# Shaping a nanobody against a bacterial VRR-NUC domain

A tryptophan on a beta strand is the landmark of this site on a bacterial VRR-NUC domain-containing protein. After that strand come a loop carrying an aspartate and a helix presenting a glutamate and a leucine, so a binder meets greasy and acidic surfaces side by side. All structures here were modeled, and every effect on binding is a prediction drawn from them rather than a measurement.

Target sequence: MSLEKALEKRLTNEVKKMKGLALKFWCVSFTGFPDRVVLIPLGKIFFIEFKDTGKKLSKRQELVHKLLIKLGFQVWVIDTQELLTGFLNAAKG

Starting nanobody: DVQLQASGGGSVQAGGSLRLSCVASQNLNIFIYLGWYRQVPGSQRERVALIFEGKPKYAGSVEGRFTISRDNAKNSIYLQMNNLKPEDSAVYYCRASGPLIYWGQGTQVTVSS

In silico complex, binder last:
């Protein structure tokens, strides 16, 4: 199992335990959007970009991430199990 | 925006020591993951050492020889490298992460026999 698939499986399972949804996201008319959306009770929304270790975001992805952050959303880039743990801890709080 | 400046690389004979430094433009406490990676031409970057939740972890090939540390007052991350071997030769990149990922520009370490 690839690192990305292992991270995705863990994310989905742990978010479900929080009574949330971790959804694979693809925007037809807007490229560079994060590939996952996490929805957690009380209106919490997080955007997740999974990457293999050491892989860089494209220039388009960087621009979209900055836009989402400027709009007030959290965007996480996760390429290790440790960072996924960090996200899950932040999402609970 | 966050900038990381890596330094301290150089050439050293096998068995020698080097200390790498990485200065962040922001307080280190805004990150949840601090680390050092290395890369040889033609290969992917590999993780060498990290601090996560206050605890260091090391790649097996460097455990006992390398020590990662931080100095919050100086916004700095360090890698003390002892008993260096030719296979440790690489470009070393510091990293600060969570929620986003930031990389230093790299510093070359060359270990000759």
């Amino acid at each position: 199992m690839s690192l990305e698939k292992a991270l995705e499986k863990r994310l989905t399972n742990e978010v479900k335990k929080m009574k949330g949804l971790a959804l694979k996201f693809w925007c037809v008319s807007f490229t560079g959007f994060p590939d996952r959306v996490v929805l957690i009770p009380l209106g919490k929304i997080f955007f997740i970009e999974f990457k293999d270790t050491g892989k860089k975001l494209s220039k388009r992805q960087e621009l979209v991430h900055k836009l989402l952050i400027k709009l007030g959303f959290q965007v996480w880039v996760i390429d290790t199990q440790e960072l996924l743990t960090g996200f899950l801890n932040a999402a609970k709080g | 925006d966050v900038q990381l400046q890596a330094s301290g690389g150089g050439s050293v004979q096998a068995g020698g020591s080097l200390r790498l430094s990485c200065v962040a433009s922001q307080n280190l406490n805004i990150f949840i993951y601090l680390g050092w990676y290395r890369q040889v031409p033609g290969s992917q970057r590999e993780r060498v050492a990290l601090i996560f939740e206050g605890k260091p972890k090391y790649a097996g090939s460097v455990e006992g020889r390398f020590t990662i540390s931080r100095d919050n007052a100086k916004n700095s991350i360090y890698l003390q490298m002892n008993n260096l071997k030719p296979e440790d030769s690489a470009v070393y990149y510091c990293r600060a992460s969570g929620p986003l990922i930031y990389w230093g520009q790299g510093t070359q370490v060359t270990v000759s026999s």

Residues are numbered sequentially along each chain, not by an antibody scheme. In the starting model, the binder's CDR3 loop lay along the target's strand at Val75, Trp76 and Val77, while CDR1 and CDR2 met the helix around target Glu82 and Leu83. Each candidate was made from, and compared with, the parent sequence, meaning the best design up to that point.

## Candidate 1: p.Ser97Asp/p.Leu100Val

The p.Ser97Asp/p.Leu100Val pair yielded a binder predicted to grip the target far less firmly than the parent sequence. In the parent's CDR3, Ser97 rested on target Leu83, and Leu100 on target Ile69 and Val75. The candidate could not be placed reliably on the target. A charge beside a leucine and a shortened hydrophobic side chain were both plausible liabilities.

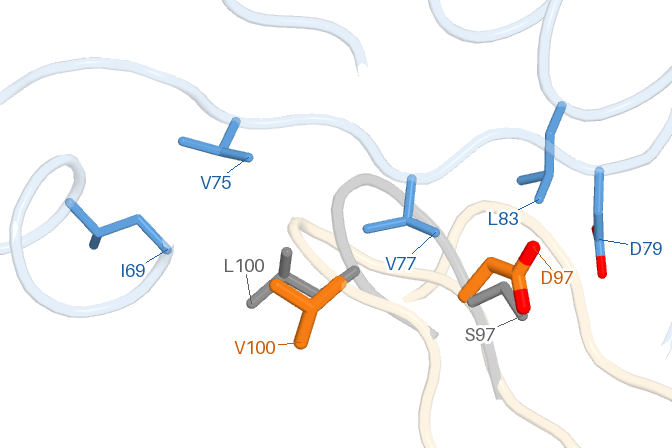
Close-up of p.Ser97Asp/p.Leu100Val laid onto the parent's pose, with old side chains in gray, new ones in orange and target Ile69, Val75, Val77, Asp79 and Leu83 in blue. These views use one predicted model apiece and draw its polar contacts as dashes; the text counts only contacts that most of the models share.

## Candidate 2: p.Ser97Gly/p.Leu100Ile

Grafting p.Ser97Gly/p.Leu100Ile onto the parent sequence loosened its predicted grip. Lacking a side chain, Gly97 only grazed target Leu83. Ile100, which branches closer to the backbone than leucine, merely brushed target Ile69, Val75 and Val77. Both contacts thinned, so either mutation could have been responsible.

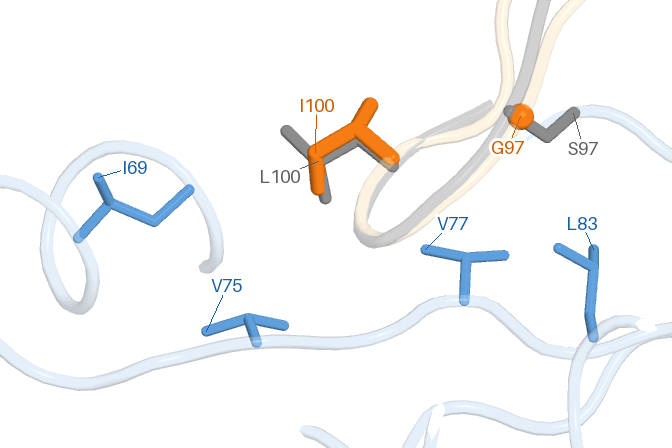
Close-up of p.Ser97Gly/p.Leu100Ile with target Ile69, Val75, Val77 and Leu83.

## Candidate 3: p.Arg95Pro/p.Leu100Trp

The p.Arg95Pro/p.Leu100Trp variant was predicted to engage the target much less strongly than the parent sequence did. No dependable arrangement of the complex emerged. Proline could not replace the salt bridge from binder Arg95 to target Asp79, and tryptophan may have been too bulky for the spot by target Ile69 and Val75.

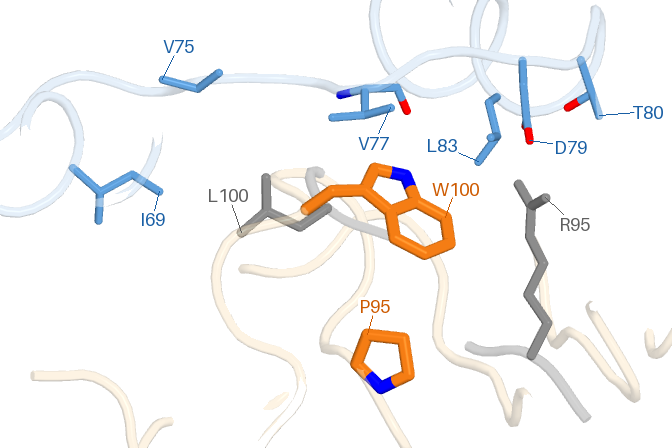
Close-up of p.Arg95Pro/p.Leu100Trp with target Ile69, Val75, Val77, Asp79, Thr80 and Leu83.

## Candidate 4: p.Tyr33Arg/p.Pro99Ser

Owing to p.Tyr33Arg/p.Pro99Ser, the modeled complex weakened sharply. Tyr33, in CDR1, had lain against target Thr80, Glu82 and Leu83. Pro99, in CDR3, had leaned on target Trp76 and shared a backbone hydrogen bond with target Val77. The candidate's position was too uncertain to read new contacts. Serine may have offered Trp76 too little surface, or arginine may have fitted poorly beside Leu83.

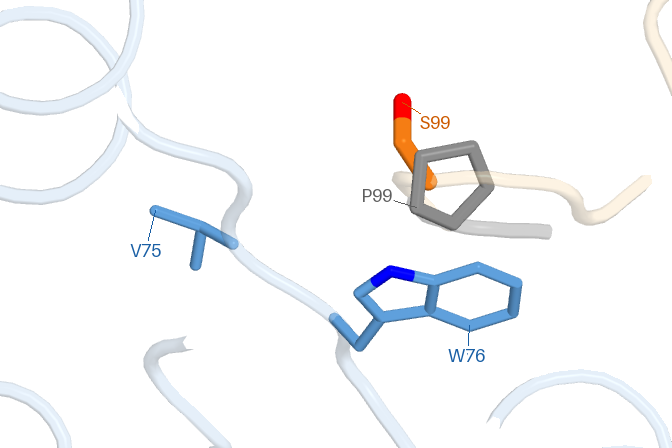
Close-up of p.Pro99Ser laid onto the parent's pose, with target Val75 and Trp76.

## Candidate 5: p.Ile30Ala/p.Ser97Ala

Set against the parent sequence, p.Ile30Ala/p.Ser97Ala came out stronger in the prediction. Binder position 30, in CDR1, had no lasting target contact before or after. Ala97 kept serine's contact with target Leu83, and its methyl group probably suited that leucine better than a hydroxyl did. Elsewhere, binder Ile101 gained contact with target Asp79, and binder Arg45 no longer sat near the like charge of target Lys56. Both mutations were carried forward.

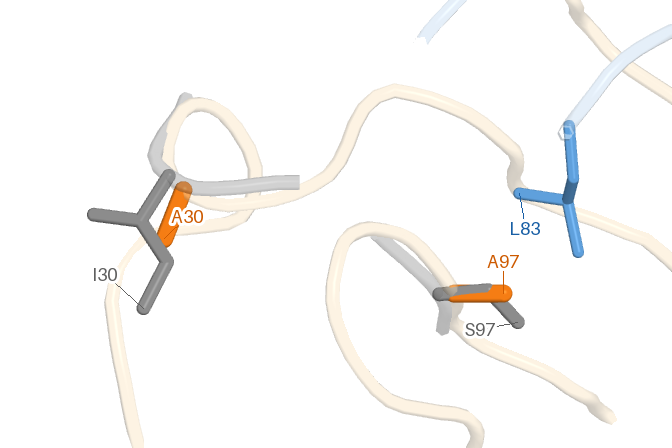
Close-up of p.Ile30Ala/p.Ser97Ala with target Leu83.

## Candidate 6: p.Ala97Gly/p.Gly98Asp

Introducing p.Ala97Gly/p.Gly98Asp gave a binder expected to hold the target far less firmly than the parent sequence. Binder Ala97 had pressed against target Leu83, and Gly98 had skimmed target Trp76 and Leu83. Modeling found no trustworthy placement for the candidate. Removing a methyl group and adding a charge both seemed ill suited to this hydrophobic patch.

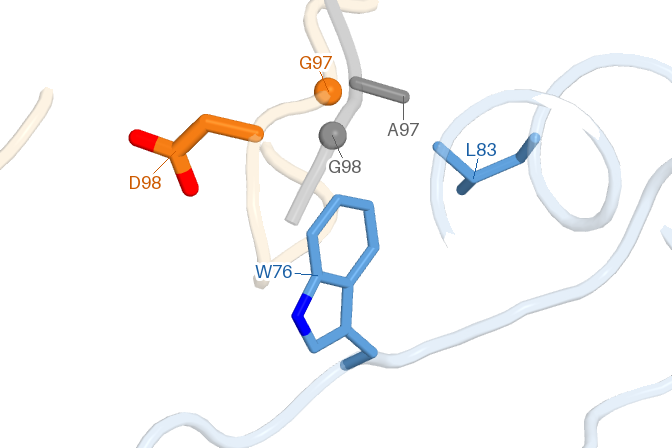
Close-up of p.Ala97Gly/p.Gly98Asp with target Trp76 and Leu83.

## Candidate 7: p.Ala30Arg/p.Gly98Asn

Adding p.Ala30Arg/p.Gly98Asn to the parent sequence greatly loosened its computed grip. Binder Arg30, like alanine, stayed clear of the target. Asn98 kept a faint touch on target Trp76 but lost the one on Leu83, while binder Pro99 gained contact with target Val75. These small shifts did not explain so large a drop. Glycine may have allowed a backbone shape that CDR3 needed.

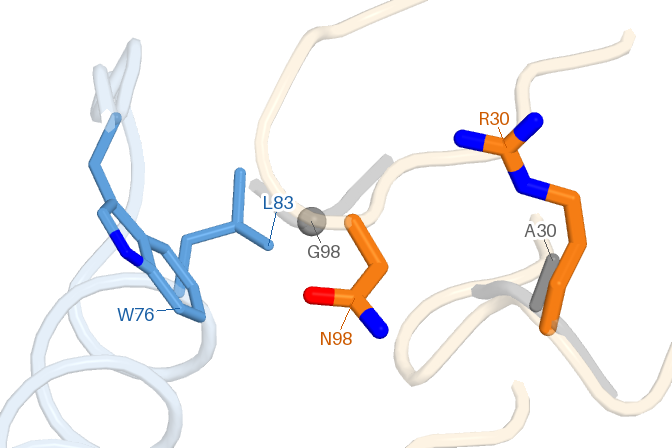
Close-up of p.Ala30Arg/p.Gly98Asn with target Trp76 and Leu83.

## Candidate 8: p.Leu50Tyr/p.Phe52Met

The p.Leu50Tyr/p.Phe52Met variant engaged the target much less strongly in the model than the parent sequence did. In CDR2, Tyr50 made fuller contact with target Glu82 than leucine had, but Met52 kept only Glu82, whereas phenylalanine had also covered target Thr85. Binder Tyr33 lost target Leu83, and binder Lys57 lost its salt bridge to Glu82. The pair appeared to disturb the fit along the helix.

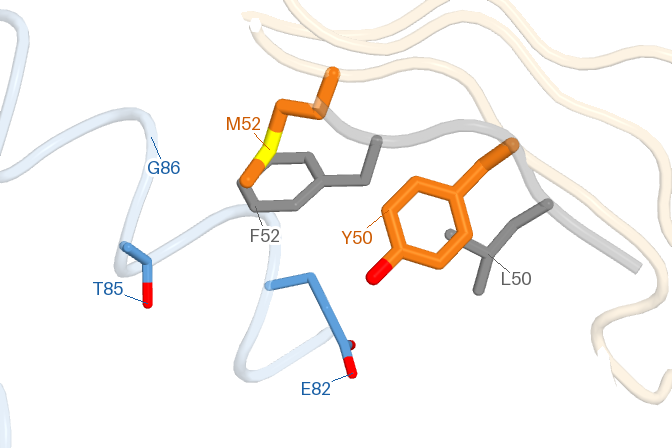
Close-up of p.Leu50Tyr/p.Phe52Met with target Glu82, Thr85 and Gly86.

## Candidate 9: p.Tyr33Asp

With p.Tyr33Asp, the predicted complex strengthened. The binder's tyrosine had rested on target Glu82 and Leu83, while aspartate only grazed target Thr80. The contacts did not explain the gain, since the mutation gave up packing and brought a negative charge to an acidic area. It was nevertheless carried into the parent sequence.

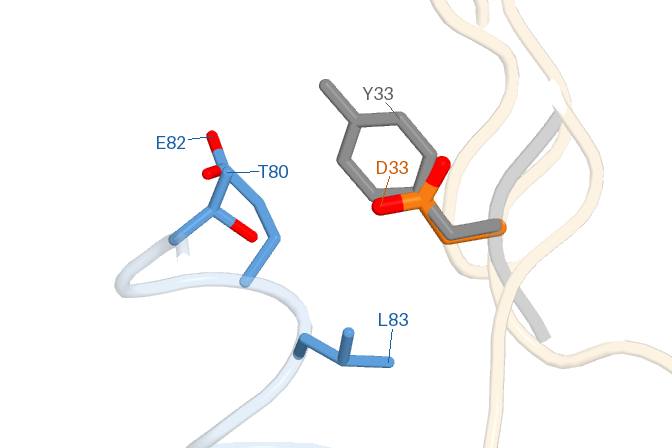
Close-up of p.Tyr33Asp with target Thr80, Glu82 and Leu83.

## Candidate 10: p.Asp33Ile/p.Arg95Ile

For p.Asp33Ile/p.Arg95Ile versus the parent sequence, the prediction was far weaker binding. Binder Ile33 restored packing against target Glu82 and Leu83, but Ile95 made no stable contact, and the salt bridge to target Asp79 disappeared. Leaving that carboxylate without its positive partner was the likelier cost, although neither mutation was tested alone.

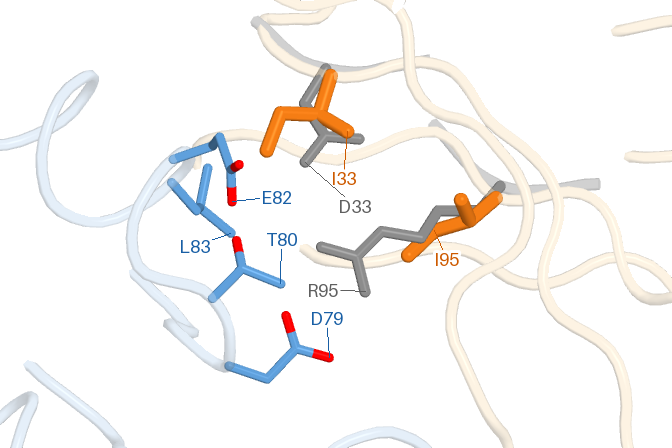
Close-up of p.Asp33Ile/p.Arg95Ile with target Asp79, Thr80, Glu82 and Leu83.

## Candidate 11: p.Leu50Phe

The p.Leu50Phe mutation produced a binder predicted to grip more firmly than the parent sequence, and it was kept. The binder's leucine had scarcely reached target Glu82, whereas phenylalanine settled against it. Glutamate has a hydrocarbon stem that a ring can cover, which apparently outweighed losing the salt bridge from binder Lys57. Tyrosine had made a similar contact in candidate 8, but there Phe52 had also been replaced.

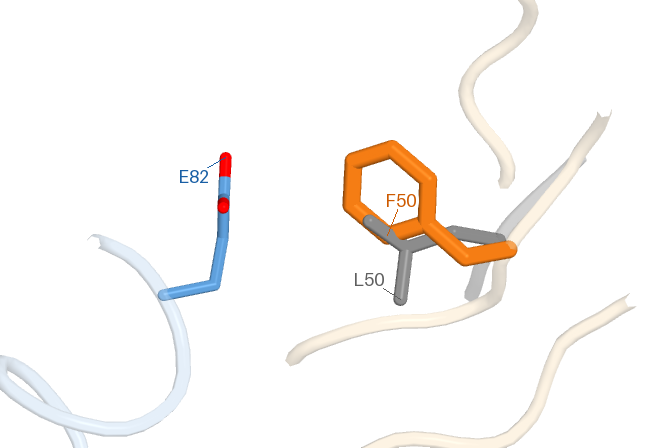
Close-up of p.Leu50Phe with target Glu82.

## Candidate 12: p.Phe52Asn/p.Ala97Ser

Grafting p.Phe52Asn/p.Ala97Ser onto the parent sequence loosened its modeled hold. Binder Asn52 still met target Glu82 but, unlike phenylalanine, did not reach Thr85. Binder Ser97 touched target Leu83 as alanine had. The lost coverage of the helix was the visible change, though the returning hydroxyl may also have contributed.

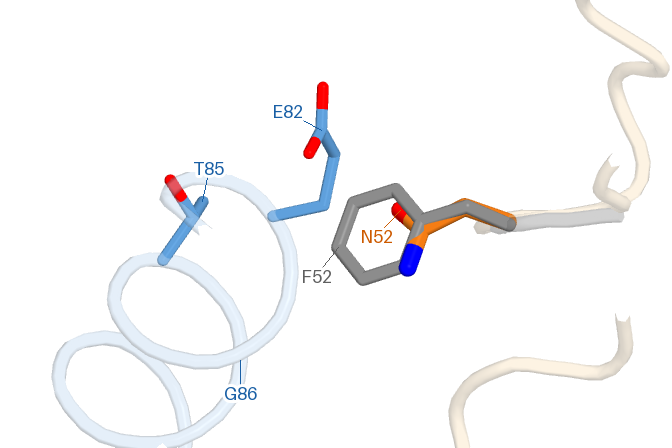
Close-up of p.Phe52Asn with target Glu82, Thr85 and Gly86.

## Candidate 13: p.Asp33Tyr/p.Arg95Lys

The p.Asp33Tyr/p.Arg95Lys variant was computed to engage the target more strongly than the parent sequence did, and took its place. Binder Tyr33 again lay against target Glu82 and Leu83, replacing aspartate's glancing contacts with Thr80 and Leu83. Lys95 preserved the salt bridge to target Asp79, and the binder's framework Trp103 gained contact with target Thr53. Since removing this tyrosine had helped earlier, its value may have depended on the residues now at binder positions 50 and 95.

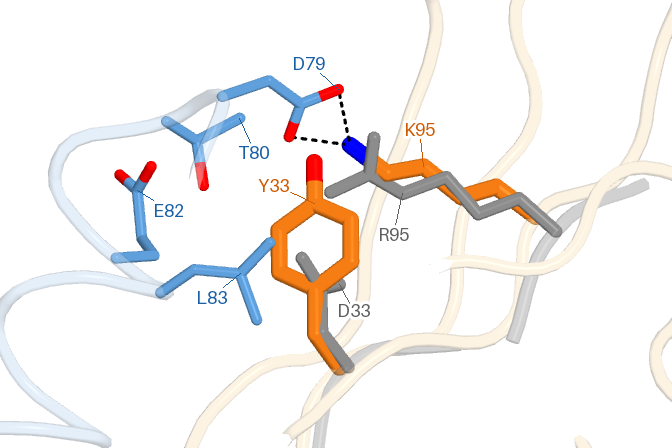
Close-up of p.Asp33Tyr/p.Arg95Lys with target Asp79, Thr80, Glu82 and Leu83.

## Candidate 14: p.Phe52Gln

Owing to p.Phe52Gln, the predicted complex weakened greatly. The binder's phenylalanine had spanned target Glu82, Thr85 and Gly86. Glutamine still touched Glu82 and added a hydrogen bond to its backbone, but left the other two uncovered. A glycine in a helix leaves a shallow surface that a flat ring can occupy, and the polar bond apparently could not compensate.

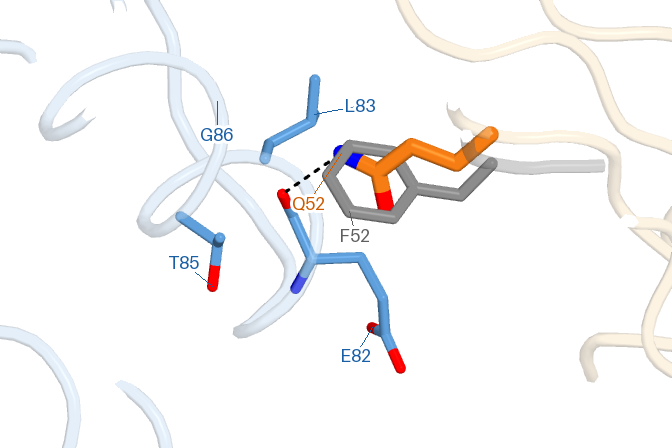
Close-up of p.Phe52Gln with target Glu82, Leu83, Thr85 and Gly86.

## Candidate 15: p.Phe52Val

Compared with the parent sequence, p.Phe52Val was weaker in the model. Binder Val52 kept contact with target Glu82 but fell short of Thr85 and Gly86. The predicted loss was milder than with glutamine, yet hydrophobic character alone was not enough. The position seemed to need the ring's reach as well.

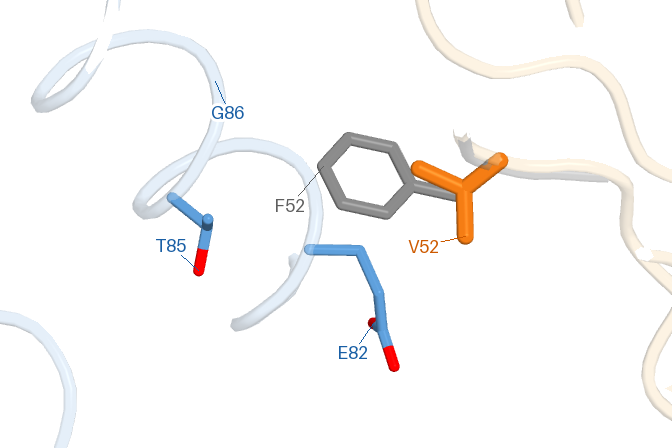
Close-up of p.Phe52Val with target Glu82, Thr85 and Gly86.

## Candidate 16: p.Tyr33Phe/p.Gly98Lys

The p.Tyr33Phe/p.Gly98Lys pair yielded a binder expected to grip far less firmly than the parent sequence. Binder Phe33 retained tyrosine's contacts with target Glu82 and Leu83. Lys98 lost glycine's light touch on target Trp76 and Leu83, and binder Ile32 slipped off target Gly86. Suspicion fell on position 98, in keeping with candidates 6 and 7, though the missing tyrosine hydroxyl could not be ruled out.

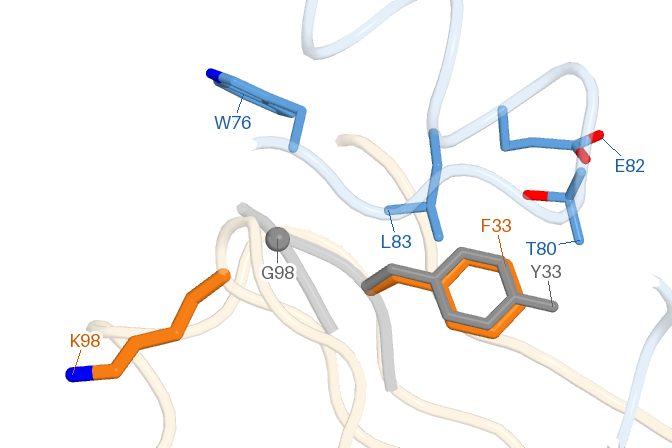
Close-up of p.Tyr33Phe/p.Gly98Lys with target Trp76, Thr80, Glu82 and Leu83.

## Candidate 17: p.Pro99Arg

Placing p.Pro99Arg in the parent sequence left its predicted grip about the same. Binder Arg99 kept the contact with target Trp76 and the backbone hydrogen bond to Val77, and also reached target Gln74, while binder Ile32 lost target Gly86. Arginine's long side chain could apparently stand in for proline against the tryptophan. With no clear gain, the mutation was not adopted.

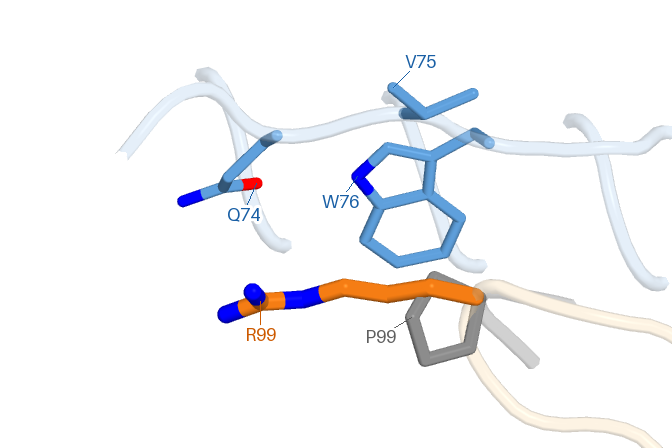
Close-up of p.Pro99Arg with target Gln74, Val75 and Trp76.

## The resulting design

Candidate 13 was the best design overall, with a confidently modeled interface and far better predicted binding than the starting nanobody. It carried p.Ile30Ala/p.Leu50Phe/p.Arg95Lys/p.Ser97Ala, position 33 having returned to tyrosine.

Final nanobody: DVQLQASGGGSVQAGGSLRLSCVASQNLNAFIYLGWYRQVPGSQRERVAFIFEGKPKYAGSVEGRFTISRDNAKNSIYLQMNNLKPEDSAVYYCKAAGPLIYWGQGTQVTVSS

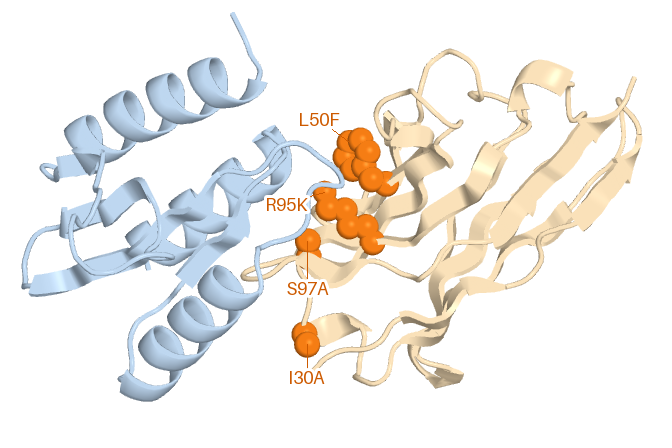
The whole final complex, with the target in pale blue, the binder in pale orange and side chains that differ from the start as orange spheres.

## What this target wants from a binder

Along the target's helix, the predictions favored aromatic cover: binder Phe50 on Glu82, and Phe52 across Glu82, Thr85 and Gly86. Binder Tyr33 joined them against Glu82 and Leu83, although aspartate was preferred there in an earlier background. The acidic residues had positive partners, with binder Arg47 bridging to target Glu82 and a lysine or arginine at binder position 95 bridging to target Asp79.

Around target Trp76 and Leu83, the models favored a compact, largely nonpolar surface made of binder Ile32, Ala97, Gly98 and Ile101. Binder position 99 accepted proline or arginine, both of which met Trp76 and kept the backbone hydrogen bond to target Val77. The binder's framework Tyr37, Arg45 and Trp103 completed the interface at target Thr53 and Gly54.

The clearest thing to avoid, by these predictions, was replacing binder Phe52 with a nonaromatic residue. Candidates also fared worse whenever they lost the positive charge at binder position 95, put glycine or aspartate at 97, or replaced Gly98 or Leu100, even though Leu100 was not among the final design's main contacts. Those changes always came with a second mutation, so they are cautions rather than isolated effects.